The target is ketohydroxyglutarate aldolase from Tsukamurella: MTPVTVTLSCAHDALDSTVEAVRATGLRVDQVLRNLGVVTGEVDPTKIAALREVDGVGAVEPAQGFTTPSPDDTVQ

The starting binder is a nanobody, numbered sequentially along its chain: QVQLVESGGGLVQPGGSLRLSCAASGFSISTYTMAWFRQAPGKEREGVSWLMTKVDFTTYVDSVKDRFTISRHNANNTVYLQMNMLKPEDTAIYYCAAVSQDPKYVDEPDMEYWGQGTQVTVSS

Predicted structure:
């Protein structure tokens, strides 16, 4: 399994159902920040593409277990 | 037995910088999500920044993005908030907060431990 950060693009009232859909796709959910629509967890690398296709998912970014910000984080 | 103690607040002019510290005792910050919240006069307390779970993912509310940086120093058991390019609207009491990892929501109502707060005033 590899650590990932999932950024949600869904409306606030669809957040819980989107988290469940992401979990059903194979994400082992660690933490959820509802305010900003961020989900952290672990997933089989072969399922990252499937996570990106879930309705309400804006981005899936693999993390390498290192200090912040991630080298691939375009927001910083 | 758990304690979070904020320090480093003060009065600063617009455009200035401050570094807040949050010293933790009674638990290891390396196994907790650490966060900063703030409450401006007459407003609800709002989240500012999160440093999430055992791999350091940082995220920020849009209003402080690119100006504030959350970090931690595990040997000191201390979390920091570096605040640059401060604006009058950043004036608030700043709170350090913590919640354990796995599996957990990490929004304001979910925080297990809170500091007492430190005042930051940005005024000309």

Nothing here is measured: every structure and every effect on binding is a prediction.

The binder's D107, in the CDR3 loop, rests against the target's L33 and R34 and hydrogen-bonds to the backbone of R34 and N35. Does the D107F mutant gain or lose affinity? It loses a great deal of predicted affinity, and no reliable bound structure emerges. Phenylalanine's ring cannot make those hydrogen bonds, which is the likely reason.

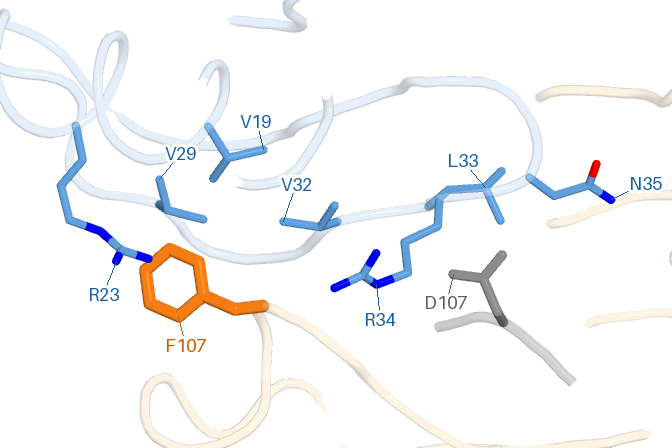
D107F overlaid on the earlier pose, with the old side chain gray, the new one orange and target residues, including L33, R34 and N35, blue. Only one of the repeated predictions is pictured each time, with dashes for its possible hydrogen bonds; the description keeps to bonds found in a majority of the models.

In the binder's CDR2, M52 lies against the target's Q31 and T40. Does M52S weaken or strengthen the grip? It weakens the predicted grip severely, leaving the binder's placement uncertain. Serine is probably too short and polar to cover the surface that methionine does.

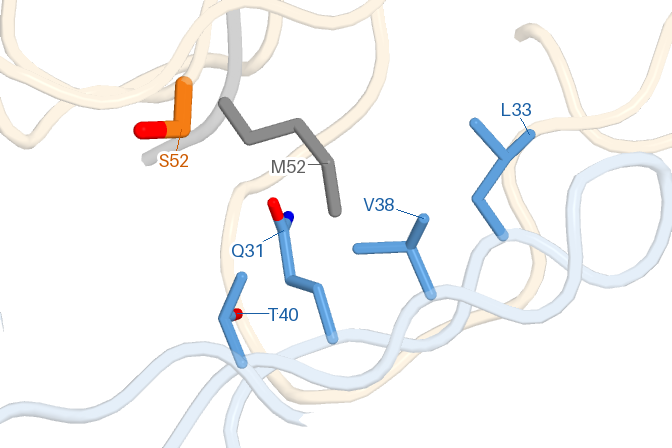
M52S overlaid on the earlier pose, beside target Q31, L33, V38 and T40.

D107I puts a branched hydrocarbon in place of the aspartate that bonds to the target's R34 and N35 backbone. Is this a gain-of-affinity mutation? No, computed affinity falls sharply, and the mutant has no dependable pose. Like phenylalanine, isoleucine offers that backbone no hydrogen-bond partner, which may explain the loss.

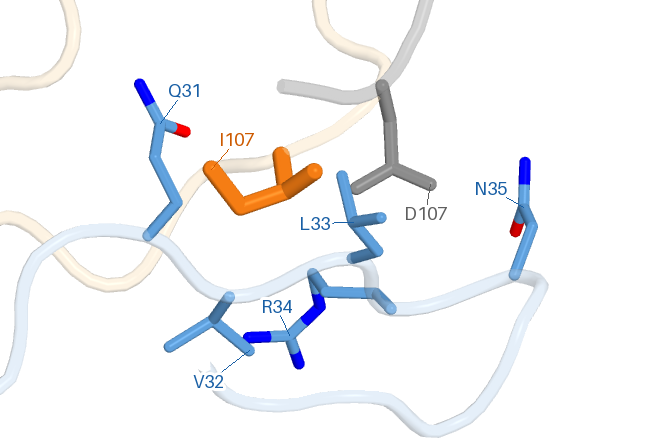
D107I with target L33, R34 and N35.

The binder's Y105, in CDR3, leans on the target's V32 and R34. True or false: Y105F makes a weaker binder? False; predicted binding barely shifts. Phenylalanine touches the same two residues, suggesting that the ring matters more than the hydroxyl. The starting sequence remains the best design so far.

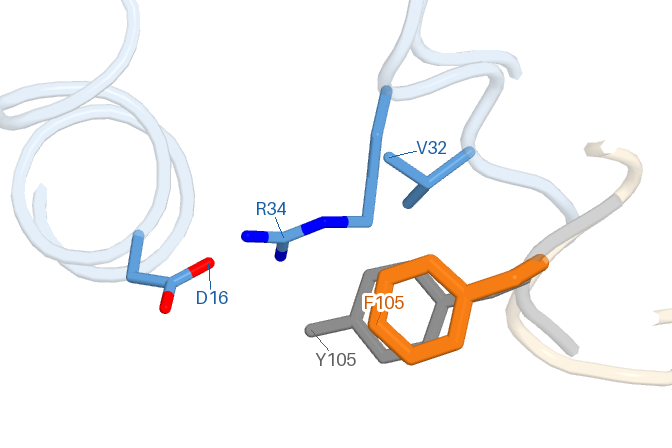
Y105F with target D16, V32 and R34.

Suppose M52F replaces the methionine that touches the target's Q31 and T40. Would that be an upgrade? Yes, a predicted upgrade, and this mutant becomes the best design so far.

F52 sits against the target's L33, V38 and T40, so a broad nonpolar ring seems to suit this largely hydrophobic strand surface. CDR3 gains contacts too: the binder's D102 makes a backbone hydrogen bond to target Q31, and its P103 meets target D30.

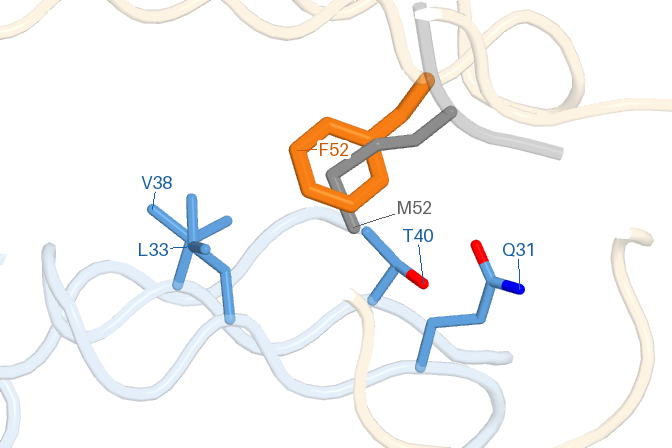
M52F with target Q31, L33, V38 and T40.

The binder's F57 now touches target T5 and V38, its S100 makes a backbone hydrogen bond to target Q31, and its D107 holds the backbone of target R34 and N35. Do F57Y, S100N and D107N together hurt binding? Yes, badly, according to the prediction. With no trustworthy structure and three simultaneous changes, the blame cannot be assigned, although the result shows that modest-looking swaps can be costly in combination.

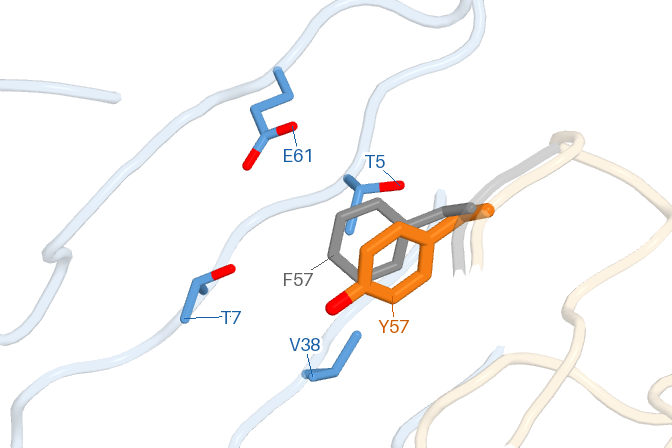
F57Y overlaid on the earlier pose, near target T5, T7, V38 and E61.

On the binder, D56 has no steady partner, T59 grazes target L33, L36 and V38, and Y105 lies on target V32 and R34. Does a mutant with D56Y, T59Y and Y105I gain or lose affinity? It is predicted to lose heavily, and it cannot be placed with confidence. The new tyrosines might crowd the interface, or the ring at 105 might be missed, but this mutant cannot separate those possibilities.

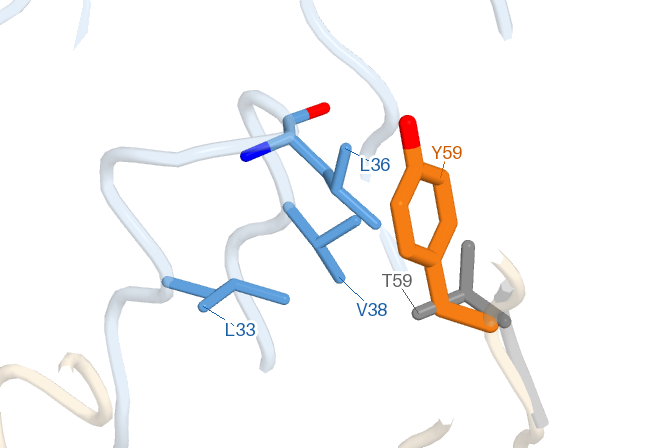
T59Y overlaid on the earlier pose, near target L33, L36 and V38.

The binder's F52 covers target L33, V38 and T40, its K54 forms a salt bridge with target D30, and its K104 pairs backbone to backbone with target D30 and V32. Do F52M, K54I and K104Q weaken or strengthen the grip? They greatly weaken the modelled grip.

M52 touches target Q31, L33 and T40, I54 meets D30 without a salt bridge, and Q104 keeps only the bond to V32. The contacts gained by binder D102 and P103 also disappear. Undoing the helpful phenylalanine and removing a charge pair could both contribute.

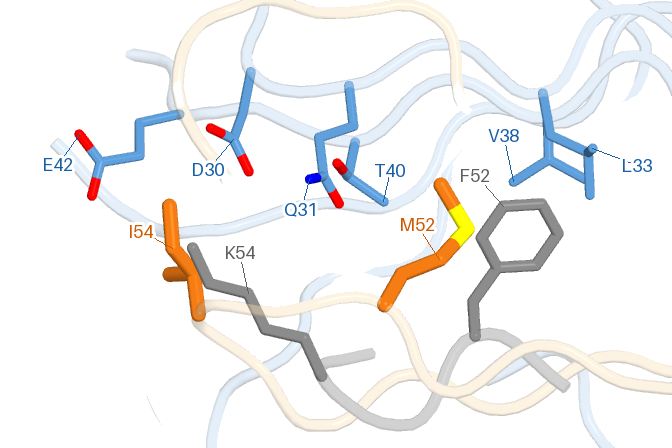
F52M and K54I with target D30, Q31, L33, V38 and T40.

In CDR3, the binder's Q101 only brushes the target's Q31. Is Q101N a gain-of-affinity mutation? Yes, predicted affinity improves, and N101 joins F52 in the best design so far. The shorter amide also makes only glancing contact with Q31, so the contacts do not explain the gain.

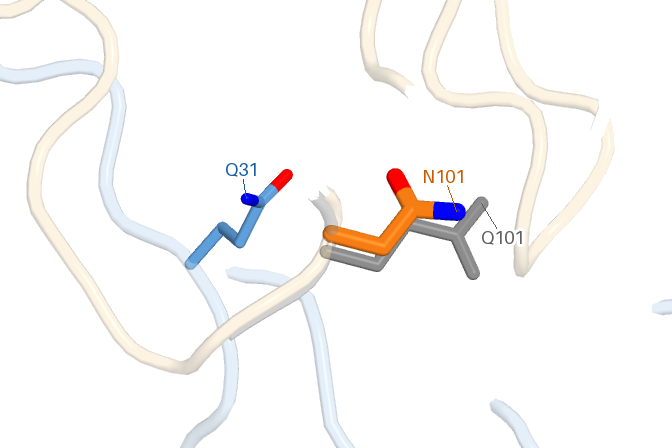
Q101N with target Q31.

The binder's P103 rests on the target's D30. True or false: P103S makes a weaker binder? False; computed binding stays about level, and proline stays for now. The binder shifts position, and S103 makes a backbone hydrogen bond to target Q31, while the bonds from binder D102 to Q31 and from binder K104 to D30 are lost. The gains and losses may roughly cancel.

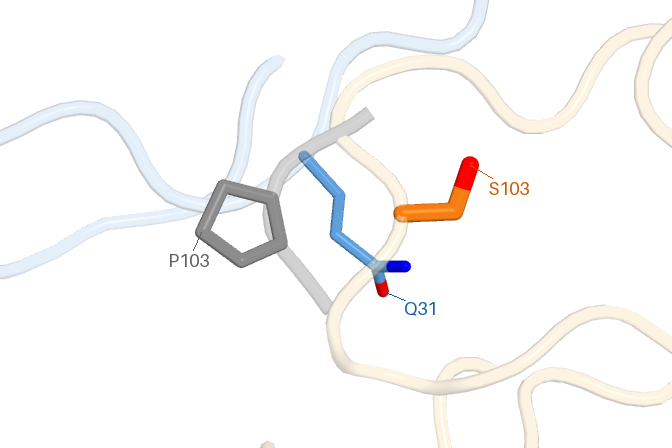
P103S near target Q31, with the old binder overlaid on the new pose.

The binder's D102 bonds to target Q31 through its backbone. Suppose D102R reverses its charge: would that be an upgrade? No, it is more of a wash in the prediction, and the best design so far is unchanged. R102 makes the same bond, which probably depends little on the side chain.

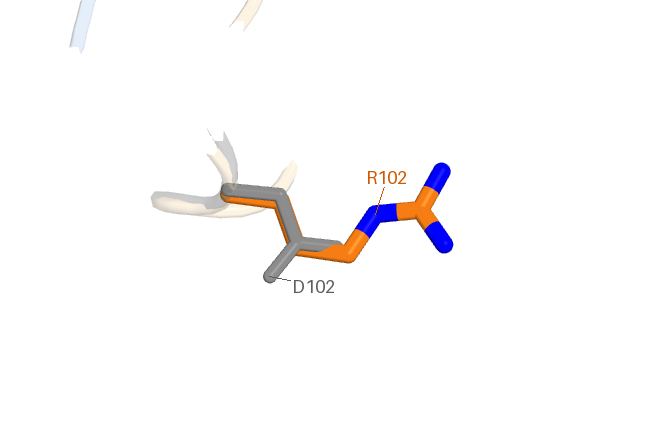
D102R, with no target residue near enough to be drawn.

The binder's V106 nestles against target Q31 and L33 while pairing its backbone with that of target V32. Does V106W hurt binding? Yes, predicted binding suffers greatly, and no convincing pose remains. Backbone pairing holds the chains close together, likely leaving too little room for tryptophan.

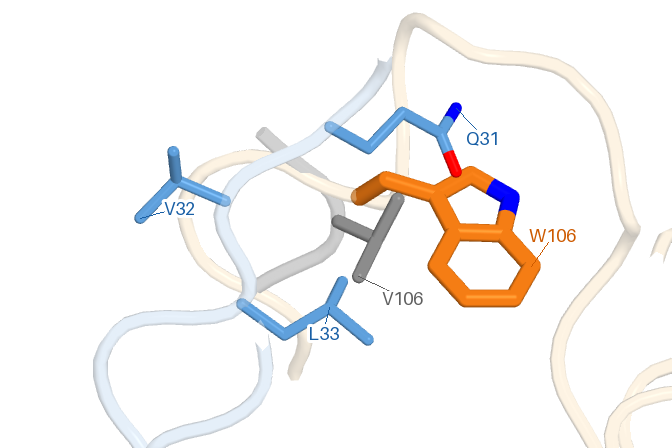
V106W with target Q31, V32 and L33.

The binder's K104 shares backbone hydrogen bonds with target D30 and V32. Does the K104W mutant gain or lose affinity? It loses predicted affinity by a wide margin.

Tryptophan reaches the target's R23 and V29 and keeps the V32 bond, but the D30 bond goes. So do the contacts of binder T59, D102 and P103 with target V38, Q31 and D30, respectively. Accommodating the large ring seems to cost more than its new contacts return.

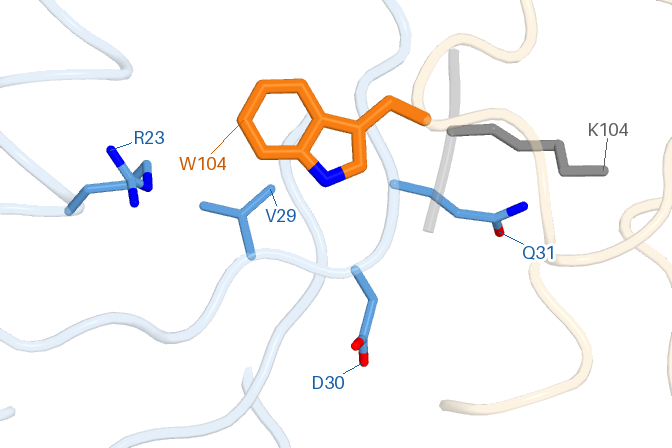
K104W with target R23, V29, D30 and Q31.

In CDR2, the binder's V55 touches target T40 and A63, while in CDR3 its D102 bonds to target Q31 and its P103 lies against target D30. Do V55I, D102R and P103S together weaken or strengthen the grip? They strengthen the predicted grip, and all three enter the best design so far.

I55 extends to the target's P3 while keeping T40 and A63. R102 has no steady contact, but binder N101 and S103 both make backbone hydrogen bonds to target Q31, which F52 now touches too. In exchange, binder F52, F57 and T59 lose contact with target V38, and binder K104 comes near the target's R23, another positive charge. D102R and P103S are each neutral alone, which makes the longer reach of I55 a tempting explanation, but V55I is not tested alone and the three may act together.

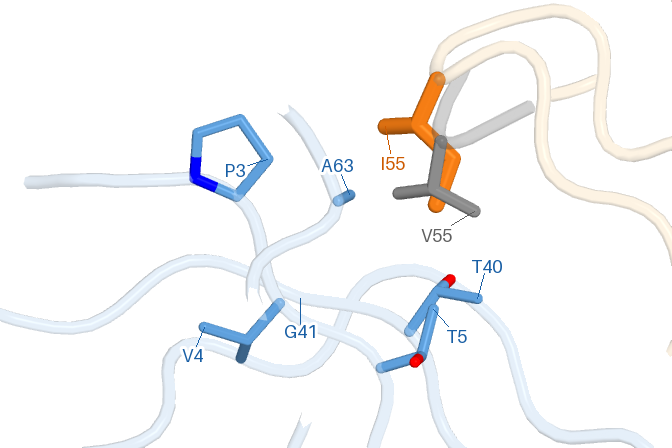
V55I with target P3, T5, T40 and A63.

The binder's T33, in CDR1, and its N101 both hydrogen-bond to target Q31, and its V106 fits against target Q31 and L33. Is T33S with N101D and V106F a gain-of-affinity combination? No, it reduces computed affinity.

S33 keeps its bond, but D101 only skims Q31. F106 retains the backbone pairing with target V32 yet loses valine's side-chain contacts, while binder F52 regains target V38. The losses at 101 and 106 are plausible causes, though neither is isolated.

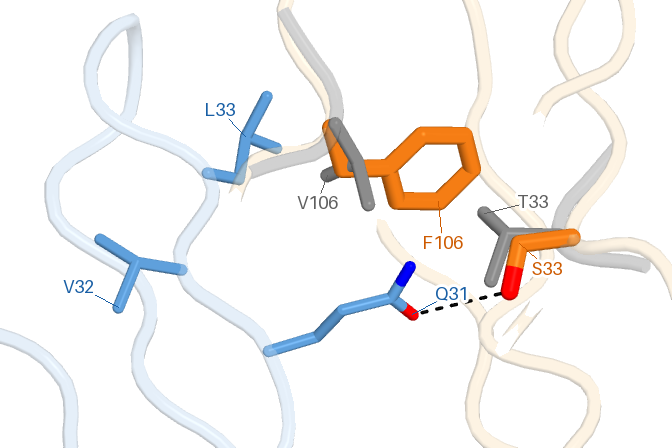
V106F and T33S with target Q31, V32 and L33.

The binder's D107 still lies against target L33 and R34 and bonds to the backbone of R34 and N35. True or false: D107I makes this version a weaker binder? True, it is predicted to be weaker, though the drop is smaller than in the starting design. I107 makes only faint contact with those three residues, and binder F57 regains target V38. The missing hydrogen bonds are again the likely cost.

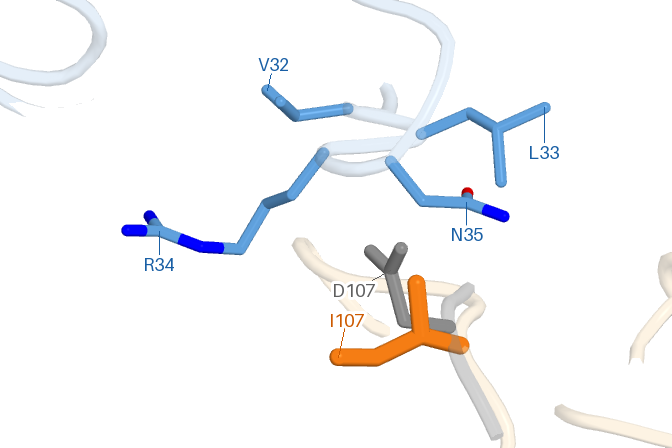
D107I with target V32, L33, R34 and N35.

Suppose T33R replaces the binder threonine that hydrogen-bonds to target Q31. Would that be an upgrade? No, a steep predicted downgrade, with no reliable bound arrangement. Threonine and serine both make the bond from a short side chain, and arginine is probably too long for that space.

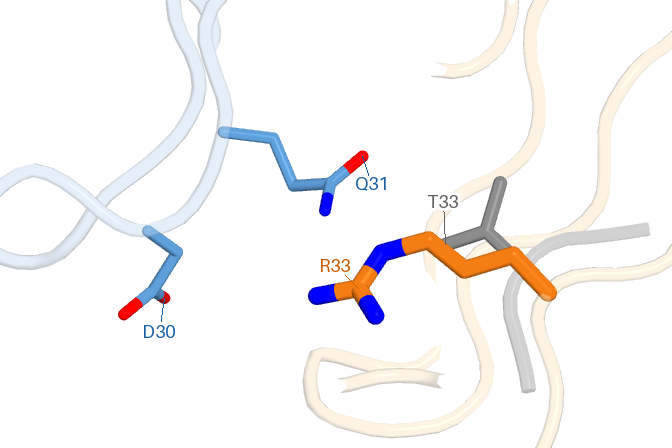
T33R with target D30 and Q31.

D107L offers another nonpolar shape where the binder's aspartate holds the backbone of target R34 and N35. Does it hurt binding? Yes, modelled binding declines.

Leucine settles against target L33 and N35 without the hydrogen bonds. Binder F57 and K104 gain contacts with target V38 and V32, respectively, but binder N101 loses its bond to target Q31, and V106 its pairing with V32. Extra nonpolar contact apparently cannot replace the polar anchor.

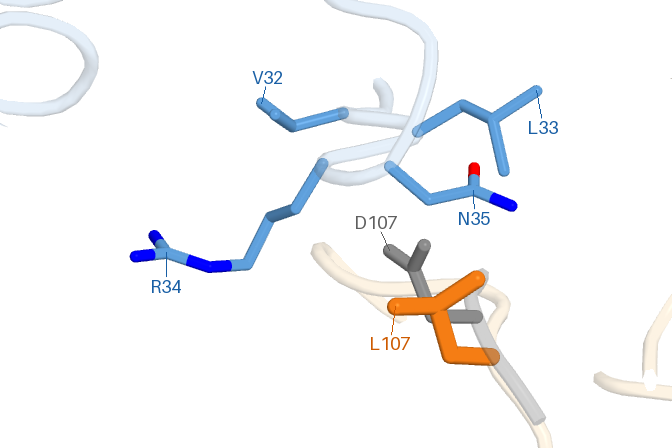
D107L with target V32, L33, R34 and N35.

The best design overall carries M52F, V55I, Q101N, D102R and P103S. It has a confidently modelled interface and is predicted to bind far better than the starting nanobody.

Its sequence is: QVQLVESGGGLVQPGGSLRLSCAASGFSISTYTMAWFRQAPGKEREGVSWLFTKIDFTTYVDSVKDRFTISRHNANNTVYLQMNMLKPEDTAIYYCAAVSNRSKYVDEPDMEYWGQGTQVTVSS

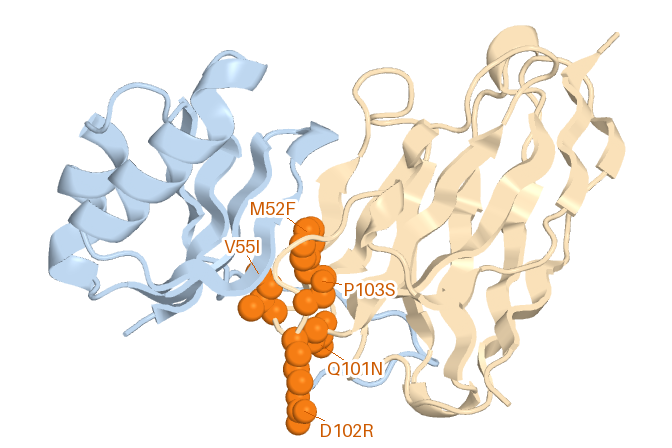
The whole final complex, with the target pale blue, the binder pale orange and the side chains that differ from the start as orange spheres.

The predictions favor a binder whose CDR3 follows the target's Q31 to N35 stretch closely. Binder K104 and V106 pair with the backbone of target V32, while binder T33, S100, N101 and S103 surround target Q31 with hydrogen bonds. The preferred binder side chains here are a small hydroxyl-bearing one at 33, asparagine at 101, an aromatic ring at 105, compact valine at 106 and aspartate at 107, which outperforms every nonpolar replacement tried. Positions 102 and 103 are more forgiving.

In CDR2, the predictions favor nonpolar cover for the neighboring surface: W50 on target L33 and L36, phenylalanine at 52 on target Q31, L33 and T40, isoleucine at 55 on target P3, T40 and A63, and F57 on target T5. Binder K54 adds a salt bridge to target D30, though its worth is not tested alone. What the predictions discourage is shrinking binder position 52 to serine, putting bulky side chains at 33, 104 or 106 in the manner of T33R, K104W and V106W, and trading the hydrogen bonds of D107 for hydrophobic contact.